A tyrosine sits on a strand of this target, an FHA domain-containing protein from a Chloroflexota bacterium, with a tryptophan and a valine nearby. A 70-residue helical minibinder lies across all three. The structures here are computed, and every effect on binding is a prediction drawn from them, not a measurement.

The target: MDTFSTRHMDIQDSGSAMPDHLPPLESDQHILLVFTEQNQHIQFSLDHQMVLGRRCPDNSQPPDVDLATFGAYPAGVSRRHCVLRREAGKLIVMDLGSSNGTKVNDYRLTPHSPFQIVNGDALWLGRLQAWIYFKA

The starting binder: NESEEIFAFALKFQIKKAKKNPSRIVRIIEKAAGRFSKSVLKEIVELIEKAYKGSKNEEIKKLLEFLKKQ

In silico complex, binder last:
Amino acid sequence: MDTFSTRHMDIQDSGSAMPDHLPPLESDQHILLVFTEQNQHIQFSLDHQMVLGRRCPDNSQPPDVDLATFGAYPAGVSRRHCVLRREAGKLIVMDLGSSNGTKVNDYRLTPHSPFQIVNGDALWLGRLQAWIYFKA
Amino acid sequence: NESEEIFAFALKFQIKKAKKNPSRIVRIIEKAAGRFSKSVLKEIVELIEKAYKGSKNEEIKKLLEFLKKQ
């Protein structure tokens, strides 16, 4: 019994009312993050999972996707903040016990608990906000 | 300008979702308006009008007035 996909109801919006076109993606495996305050974006390929965070000089375990250039440090992004994972055609985010938390839209995630993302969600790492887009 | 194109597509996607509380999208559009071409602004206005047709939301009304002056 998995309550995450039924608790959110965002799947209804993305599945039936979602626009037919997404922002340009480099491939079916790419994730696009659009940082609205920074007027910047990043795309990266996601096969199974990628850790998002802020690289720092002493990282023995750096993130897979470094957000430092988007103002991650002043926004309170942890070195290993959250993980994005593909699972059965869904995109899942999980907070890794970050200092300032992770939100999807207005929902603050429970650390280490999987949460489904749908296209156009606002992903917050601390105070750093991005819209997220992907192909299911 | 590739970055503008990607941002514009992302923004249009957000407008089409027509969220009940548009305050965040309104602020983002206002901040970004000066960076878009007149043709992109026209598309954005049309999408807002369609997505929020019949809406009495004052933030949406003010945003449309602001954008139409650009």

The tyrosine is the target's Y133, and its neighbors are W131 and V34. Each mutant is built on the running best and compared with it. Changes are always in the binder, and the residues they touch belong to the target.

First comes F9Q/A10R, in helix 1. F9 rests on H21, P23 and P24, while A10 sits against V34, W131 and Y133, hydrogen bonding to the tyrosine through its backbone. With these changes, the binder is predicted to bind far less strongly. No reliable pose emerges, perhaps because arginine cannot fit where alanine did.

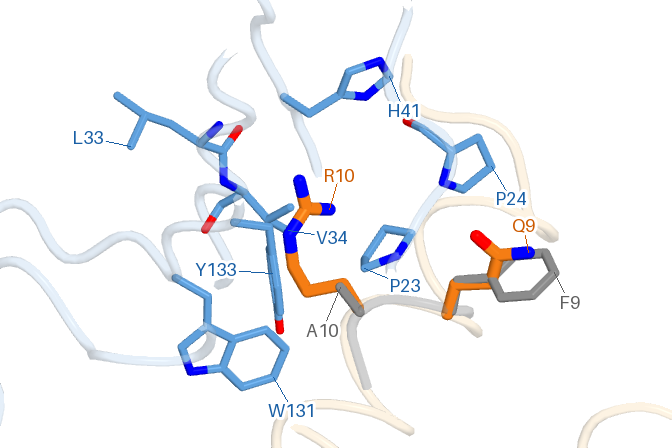
F9Q/A10R laid onto the earlier pose near the target's P23, V34 and Y133, with old side chains gray, new ones orange and target residues blue. These views use one predicted model apiece and draw its polar contacts as dashes; the text counts only contacts that most of the models share.

I6A/R24A trims an isoleucine touching P24, L32 and H41, plus a helix 2 arginine that pairs with D106 and leans on W124. It is expected to weaken binding greatly. The binder shifts, A6 loses P24 and A24 has no lasting contact, so either truncation could be responsible.

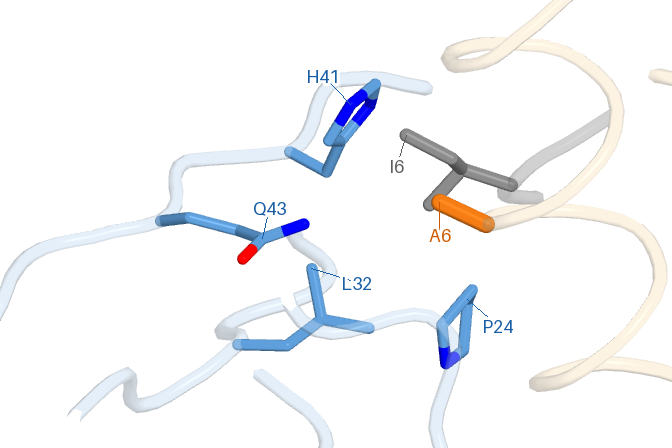
I6A beside the target's P24, L32 and H41.

I6S/A10S puts serines at two of those nonpolar contacts, one facing L32 and the other V34. Introduced into the binder, it gives a predicted affinity that is badly compromised. The model finds no convincing pose, plausibly because hydroxyls are costly to bury there.

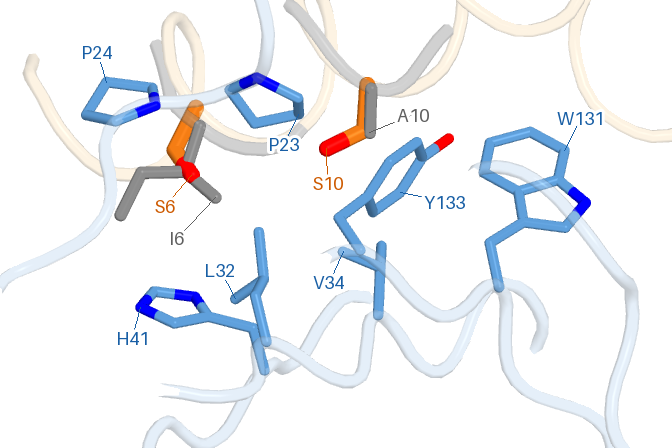
I6S/A10S laid onto the earlier pose, near the target's L32, V34 and Y133.

In L11F/F13M/K31R, the original L11 touches W131, F13 spans M18, P19, L22, N119, G120 and Y133, and K31 pairs with E37. When introduced, the trio impairs modeled binding. R31 keeps the salt bridge and F11 adds T36, but in a shifted pose M13 reaches only H21 and Y133, which may be the cost.

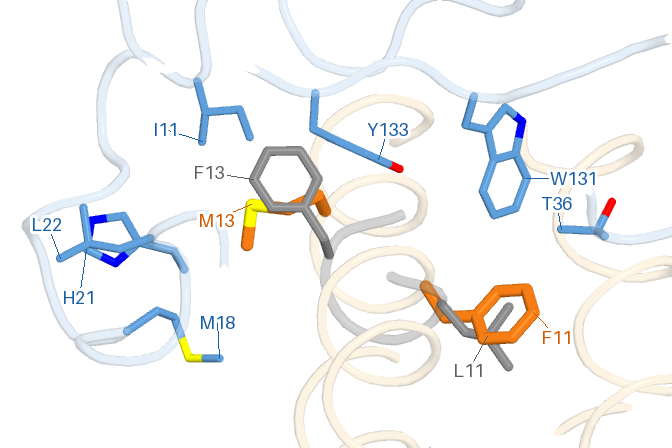
L11F/F13M near the target's H21, T36, W131 and Y133.

F7M/K16R replaces a ring lying on V34 and T36, and a lysine that touches P19 and hydrogen bonds to H21. What it produces is tighter predicted binding, making it the running best. M7 packs against V34 and N39, R16 rests on H21, and the binder's F9 gains L22. Flexible methionine may suit this surface better, though the two changes cannot be separated.

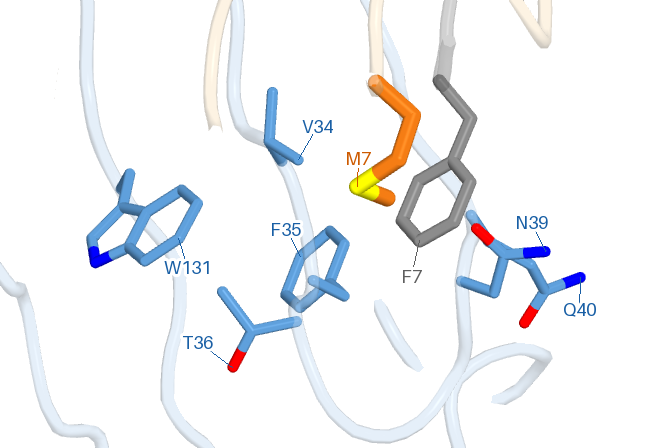
F7M beside the target's V34, T36 and N39.

Next is F9Y/Q14M/A32N. F9 now touches H21, L22 and P23, and A32 has no regular partner. Q14 lies on W131 and hydrogen bonds to Y133 and the backbone of G120. Edited this way, the binder is predicted to bind much less strongly. There is no dependable pose, but methionine cannot replace glutamine's hydrogen bonds.

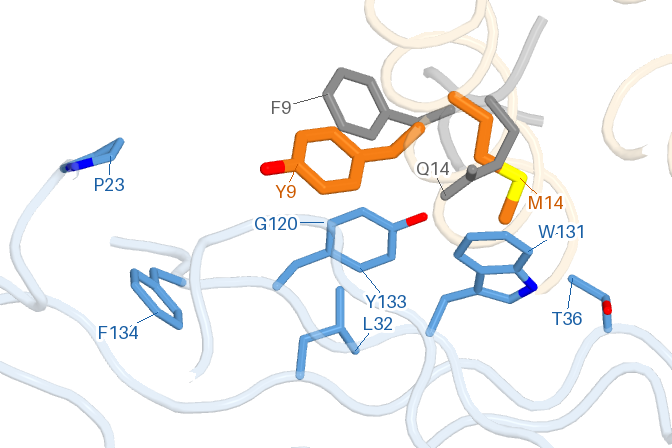
F9Y/Q14M near the target's P23, G120, W131 and Y133.

F9Y/I48L couples the same change beside H21, L22 and P23 with one in helix 3, off the interface. It is expected to weaken binding. Y9 moves to L32, Y133 and K135, while L48 stays out of contact. These contacts do not reveal which change is responsible.

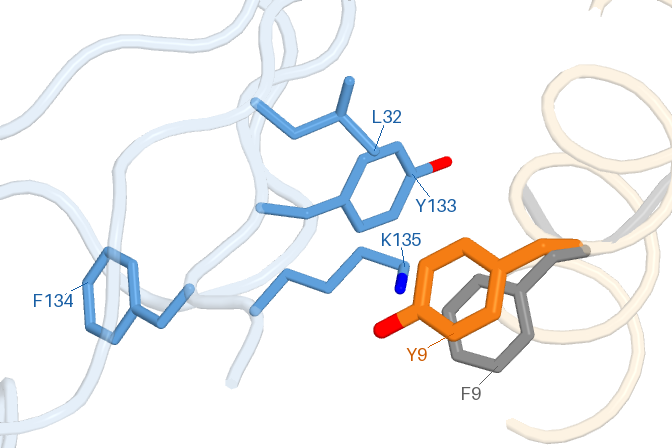
F9Y near the target's L32, Y133 and K135, with the old binder laid onto the new pose.

F9Y/Q14M revisits the ring beside P23 and the glutamine bonded to G120 and Y133. The resulting affinity is predicted to be severely compromised. Y9 hydrogen bonds to the backbones of H21 and L22, but M14 keeps only W131, and the shifted binder's A10, L11 and I25 all leave that tryptophan. Q14's hydrogen bonds may have been holding the helix in place.

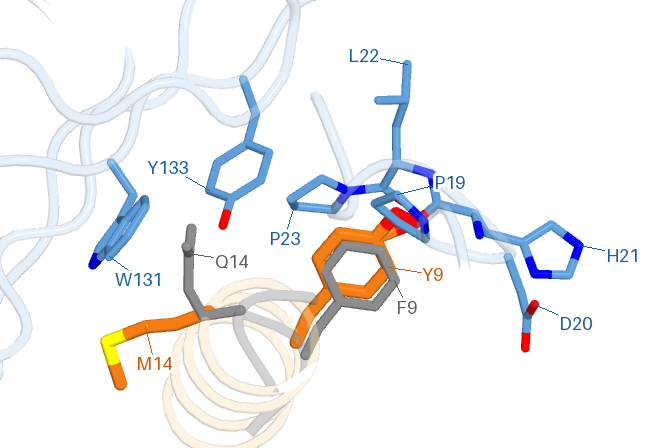
F9Y/Q14M among the target's H21, L22, W131 and Y133.

F9Y/F13N/A32N changes that ring again, along with the unengaged A32 and F13, which now touches N119, G120 and Y133. Together, they sharply impair predicted binding. The pose moves and N32 hydrogen bonds to N39, while Y9 and N13 touch only Y133. Losing the flanking loops may be the problem.

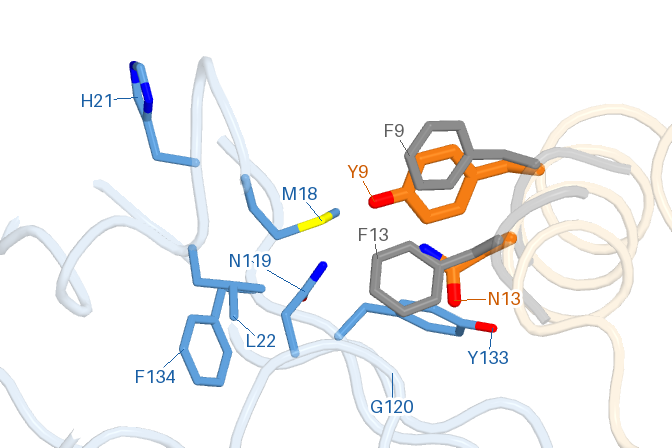
F9Y/F13N near the target's H21, L22, G120 and Y133.

Q14I/K17Y swaps the hydrogen-bonding glutamine and a lysine that just grazes G120. What it produces in the model is far weaker binding. No trustworthy pose is found, consistent with a need for Q14's amide, though the new tyrosine could also interfere.

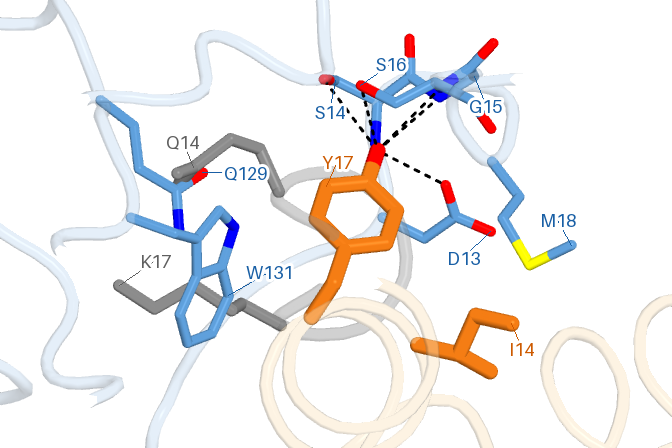
Q14I/K17Y with the target's M18, Q129 and W131.

F13M/I25V alters the ring on N119, G120 and Y133, and a helix 2 isoleucine on W131. So changed, the binder is predicted to hold the target much less strongly. M13 retains only Y133 and V25 loses steady contact, so packing is probably lost without compensation.

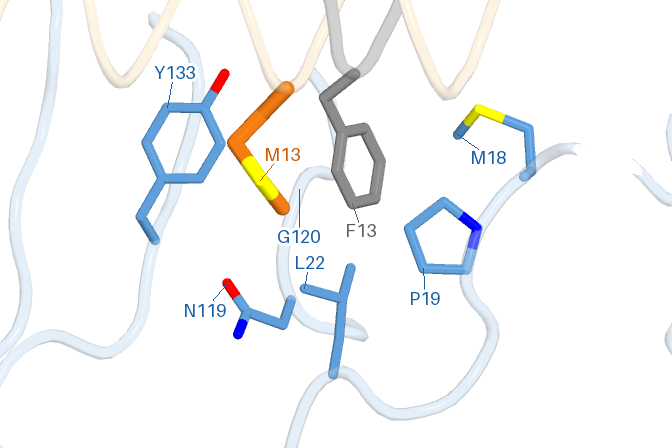
F13M near the target's N119, G120 and Y133.

F9Y/E30K/F36Q combines the change beside H21, L22 and P23 with two at positions lacking stable contacts, in helix 2 and the following loop. It is expected to improve binding, and becomes the running best. The pose shifts: Y9 lies on Y133 and K135, Q36 hydrogen bonds to the backbone of T36, and K30 stays free. The binder's M7 gains Q40 and H41, and its L11 trades W131 for T36. Since F9Y fared poorly in other company, Q36's new bond is a plausible contributor.

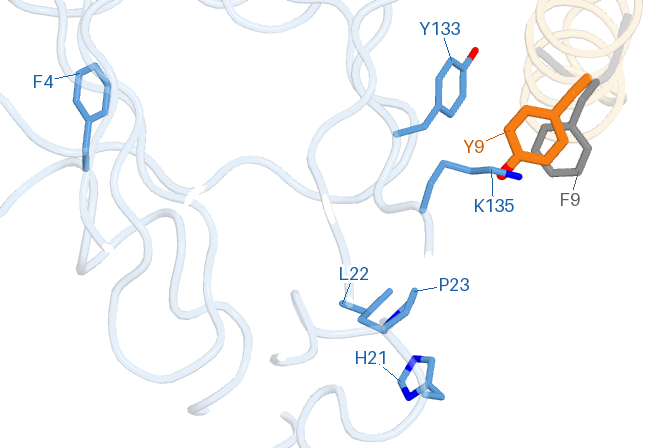
F9Y near the target's H21, P23, Y133 and K135.

A18S/A32N changes an alanine off the interface and another that now rests on T36. Introduced here, it gives a reduced predicted affinity. N32 hydrogen bonds to T36, but the binder's M7 and L11 lose that threonine, and M7 also loses H41. The new bond may come at the expense of packing.

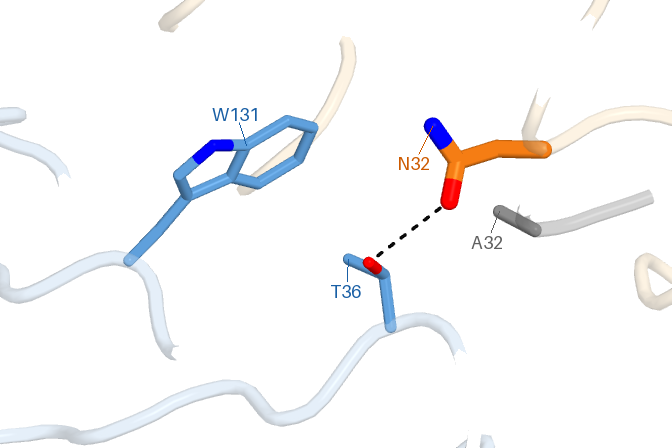
A32N with the target's T36 and W131.

Q14M/R35S removes the amide bonded to G120 and Y133, and an arginine whose backbone bonds to N39. When introduced, it greatly impairs modeled binding. The binder moves, M14 touches only W131 and S35 merely brushes N39. The binder's A10 also loses Y133, again suggesting that Q14 positions the helix.

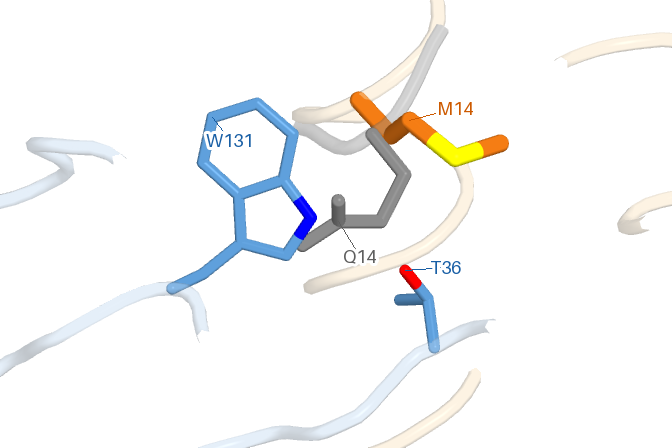
Q14M near the target's T36 and W131, with the old binder laid onto the new pose.

I6V/L11R shortens the isoleucine on L32 and H41, and puts a charge in place of the leucine on T36. What follows is far weaker predicted binding. V6 keeps its partners and adds P24, but R11 finds none, and the binder's M7 loses T36 and Q40. That makes the arginine the likelier cause.

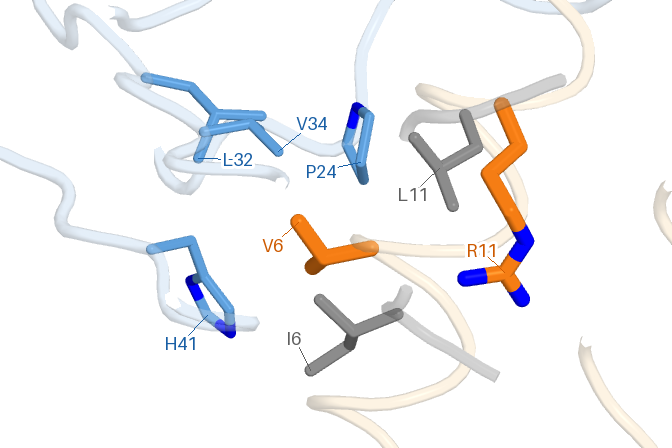
I6V/L11R near the target's P24, L32, V34 and H41, with the old binder laid onto the new pose.

I6Y/Q14W puts large rings where I6 meets L32 and H41, and where Q14 meets G120, W131 and Y133. With both, the binder is predicted to bind far less strongly. No credible pose appears, and crowding at either site could explain it.

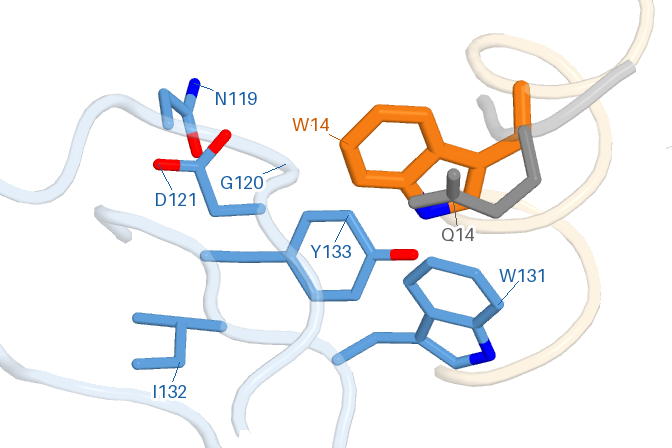
Q14W laid onto the earlier pose, near the target's G120, W131 and Y133.

I28V/R35G/Q36M changes an isoleucine on W131 and the residues hydrogen bonded to N39 and T36. It is expected to weaken binding. V28 touches T36 and W131, but G35 and M36 disengage, and the shifted binder's M7 loses T36, N39 and Q40. Those hydrogen bonds may have secured this edge of the interface.

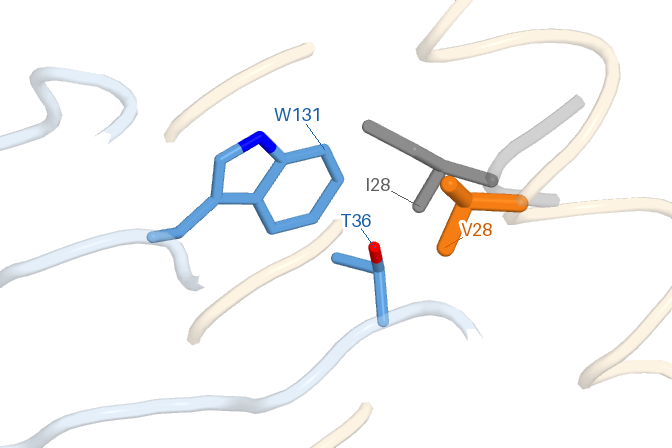
I28V near the target's T36 and W131, with the old binder laid onto the new pose.

E5R/F13N replaces a glutamate with no steady partner and the ring on N119, G120 and Y133. Introduced into the binder, it gives an improved predicted affinity and a new running best. R5 stays free, while N13 packs against Y133 and hydrogen bonds to it. The binder's I6 gains P24 and V34, and Y9 trades K135 for H21. N13 lacked this bond in the earlier mutant, so its value may depend on the pose, and R5 could also contribute.

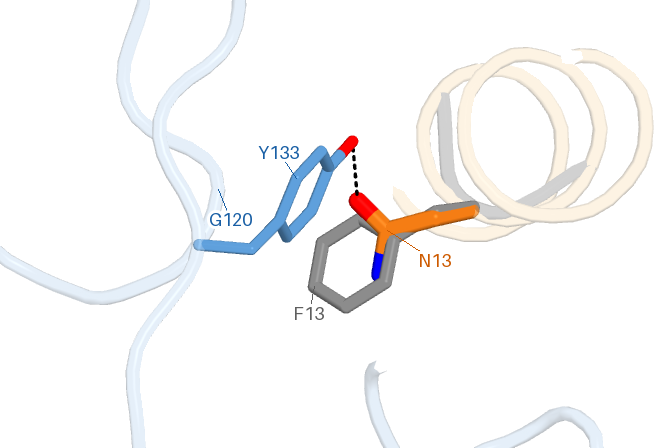
F13N beside the target's G120 and Y133, with the old binder laid onto the new pose.

L11S/K17N shortens the leucine on T36 and a lysine now hydrogen bonded to the backbone of G120. When introduced, it severely impairs predicted binding. The model cannot place the binder with confidence, perhaps because neither shorter side chain reaches its partner.

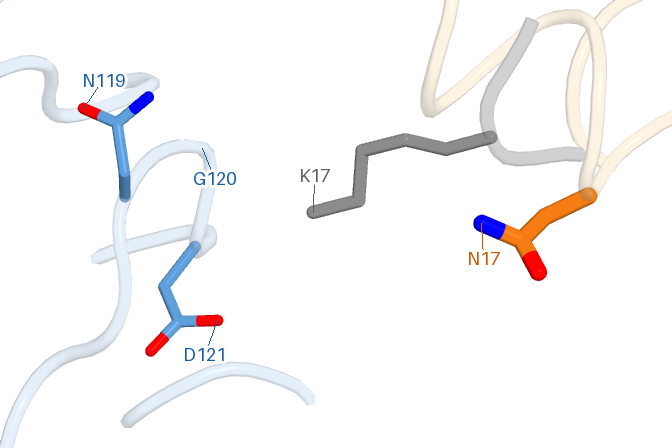
K17N laid onto the earlier pose, near the target's N119, G120 and D121.

The best design overall carries F7M/K16R, F9Y/E30K/F36Q and E5R/F13N. It is predicted to bind far better than the starting binder, with a confidently modeled interface.

Its sequence: NESERIMAYALKNQIRKAKKNPSRIVRIIKKAAGRQSKSVLKEIVELIEKAYKGSKNEEIKKLLEFLKKQ

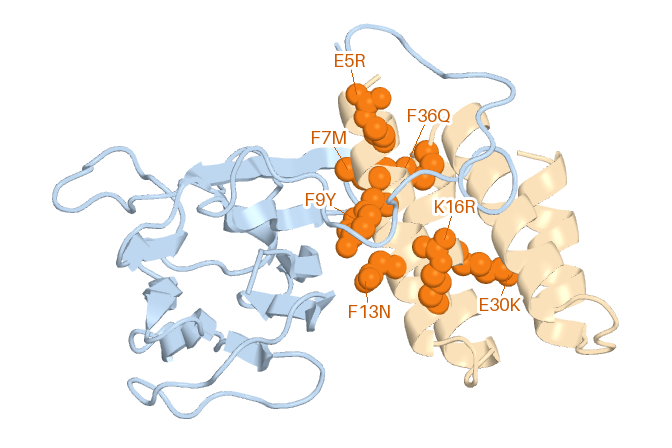
The final complex, with the target pale blue, the binder pale orange and side chains that differ from the start as orange spheres.

For this target, the predictions favor a helix with nonpolar side chains along the strands: isoleucine at binder position 6 against L32 and V34, methionine at 7 reaching from V34 to H41, a small alanine at 10 against Y133, and leucine at 11 on T36. Beside them, the binder's Q14 hydrogen bonds to Y133 and G120, and every mutant replacing it is predicted to bind far worse. Tyrosine at 9 and asparagine at 13 help only in certain combinations, if at all on their own.

Around the rim, the favored design sets its K12 and R16 against the target's D20, K17 against G120, I28 against W131, and R35 and Q36 against N39 and T36. The predictions argue against serine or arginine at binder positions 10 and 11, resizing I6, methionine at 13 and asparagine at 32. Because changes always came in groups, these preferences remain inferences.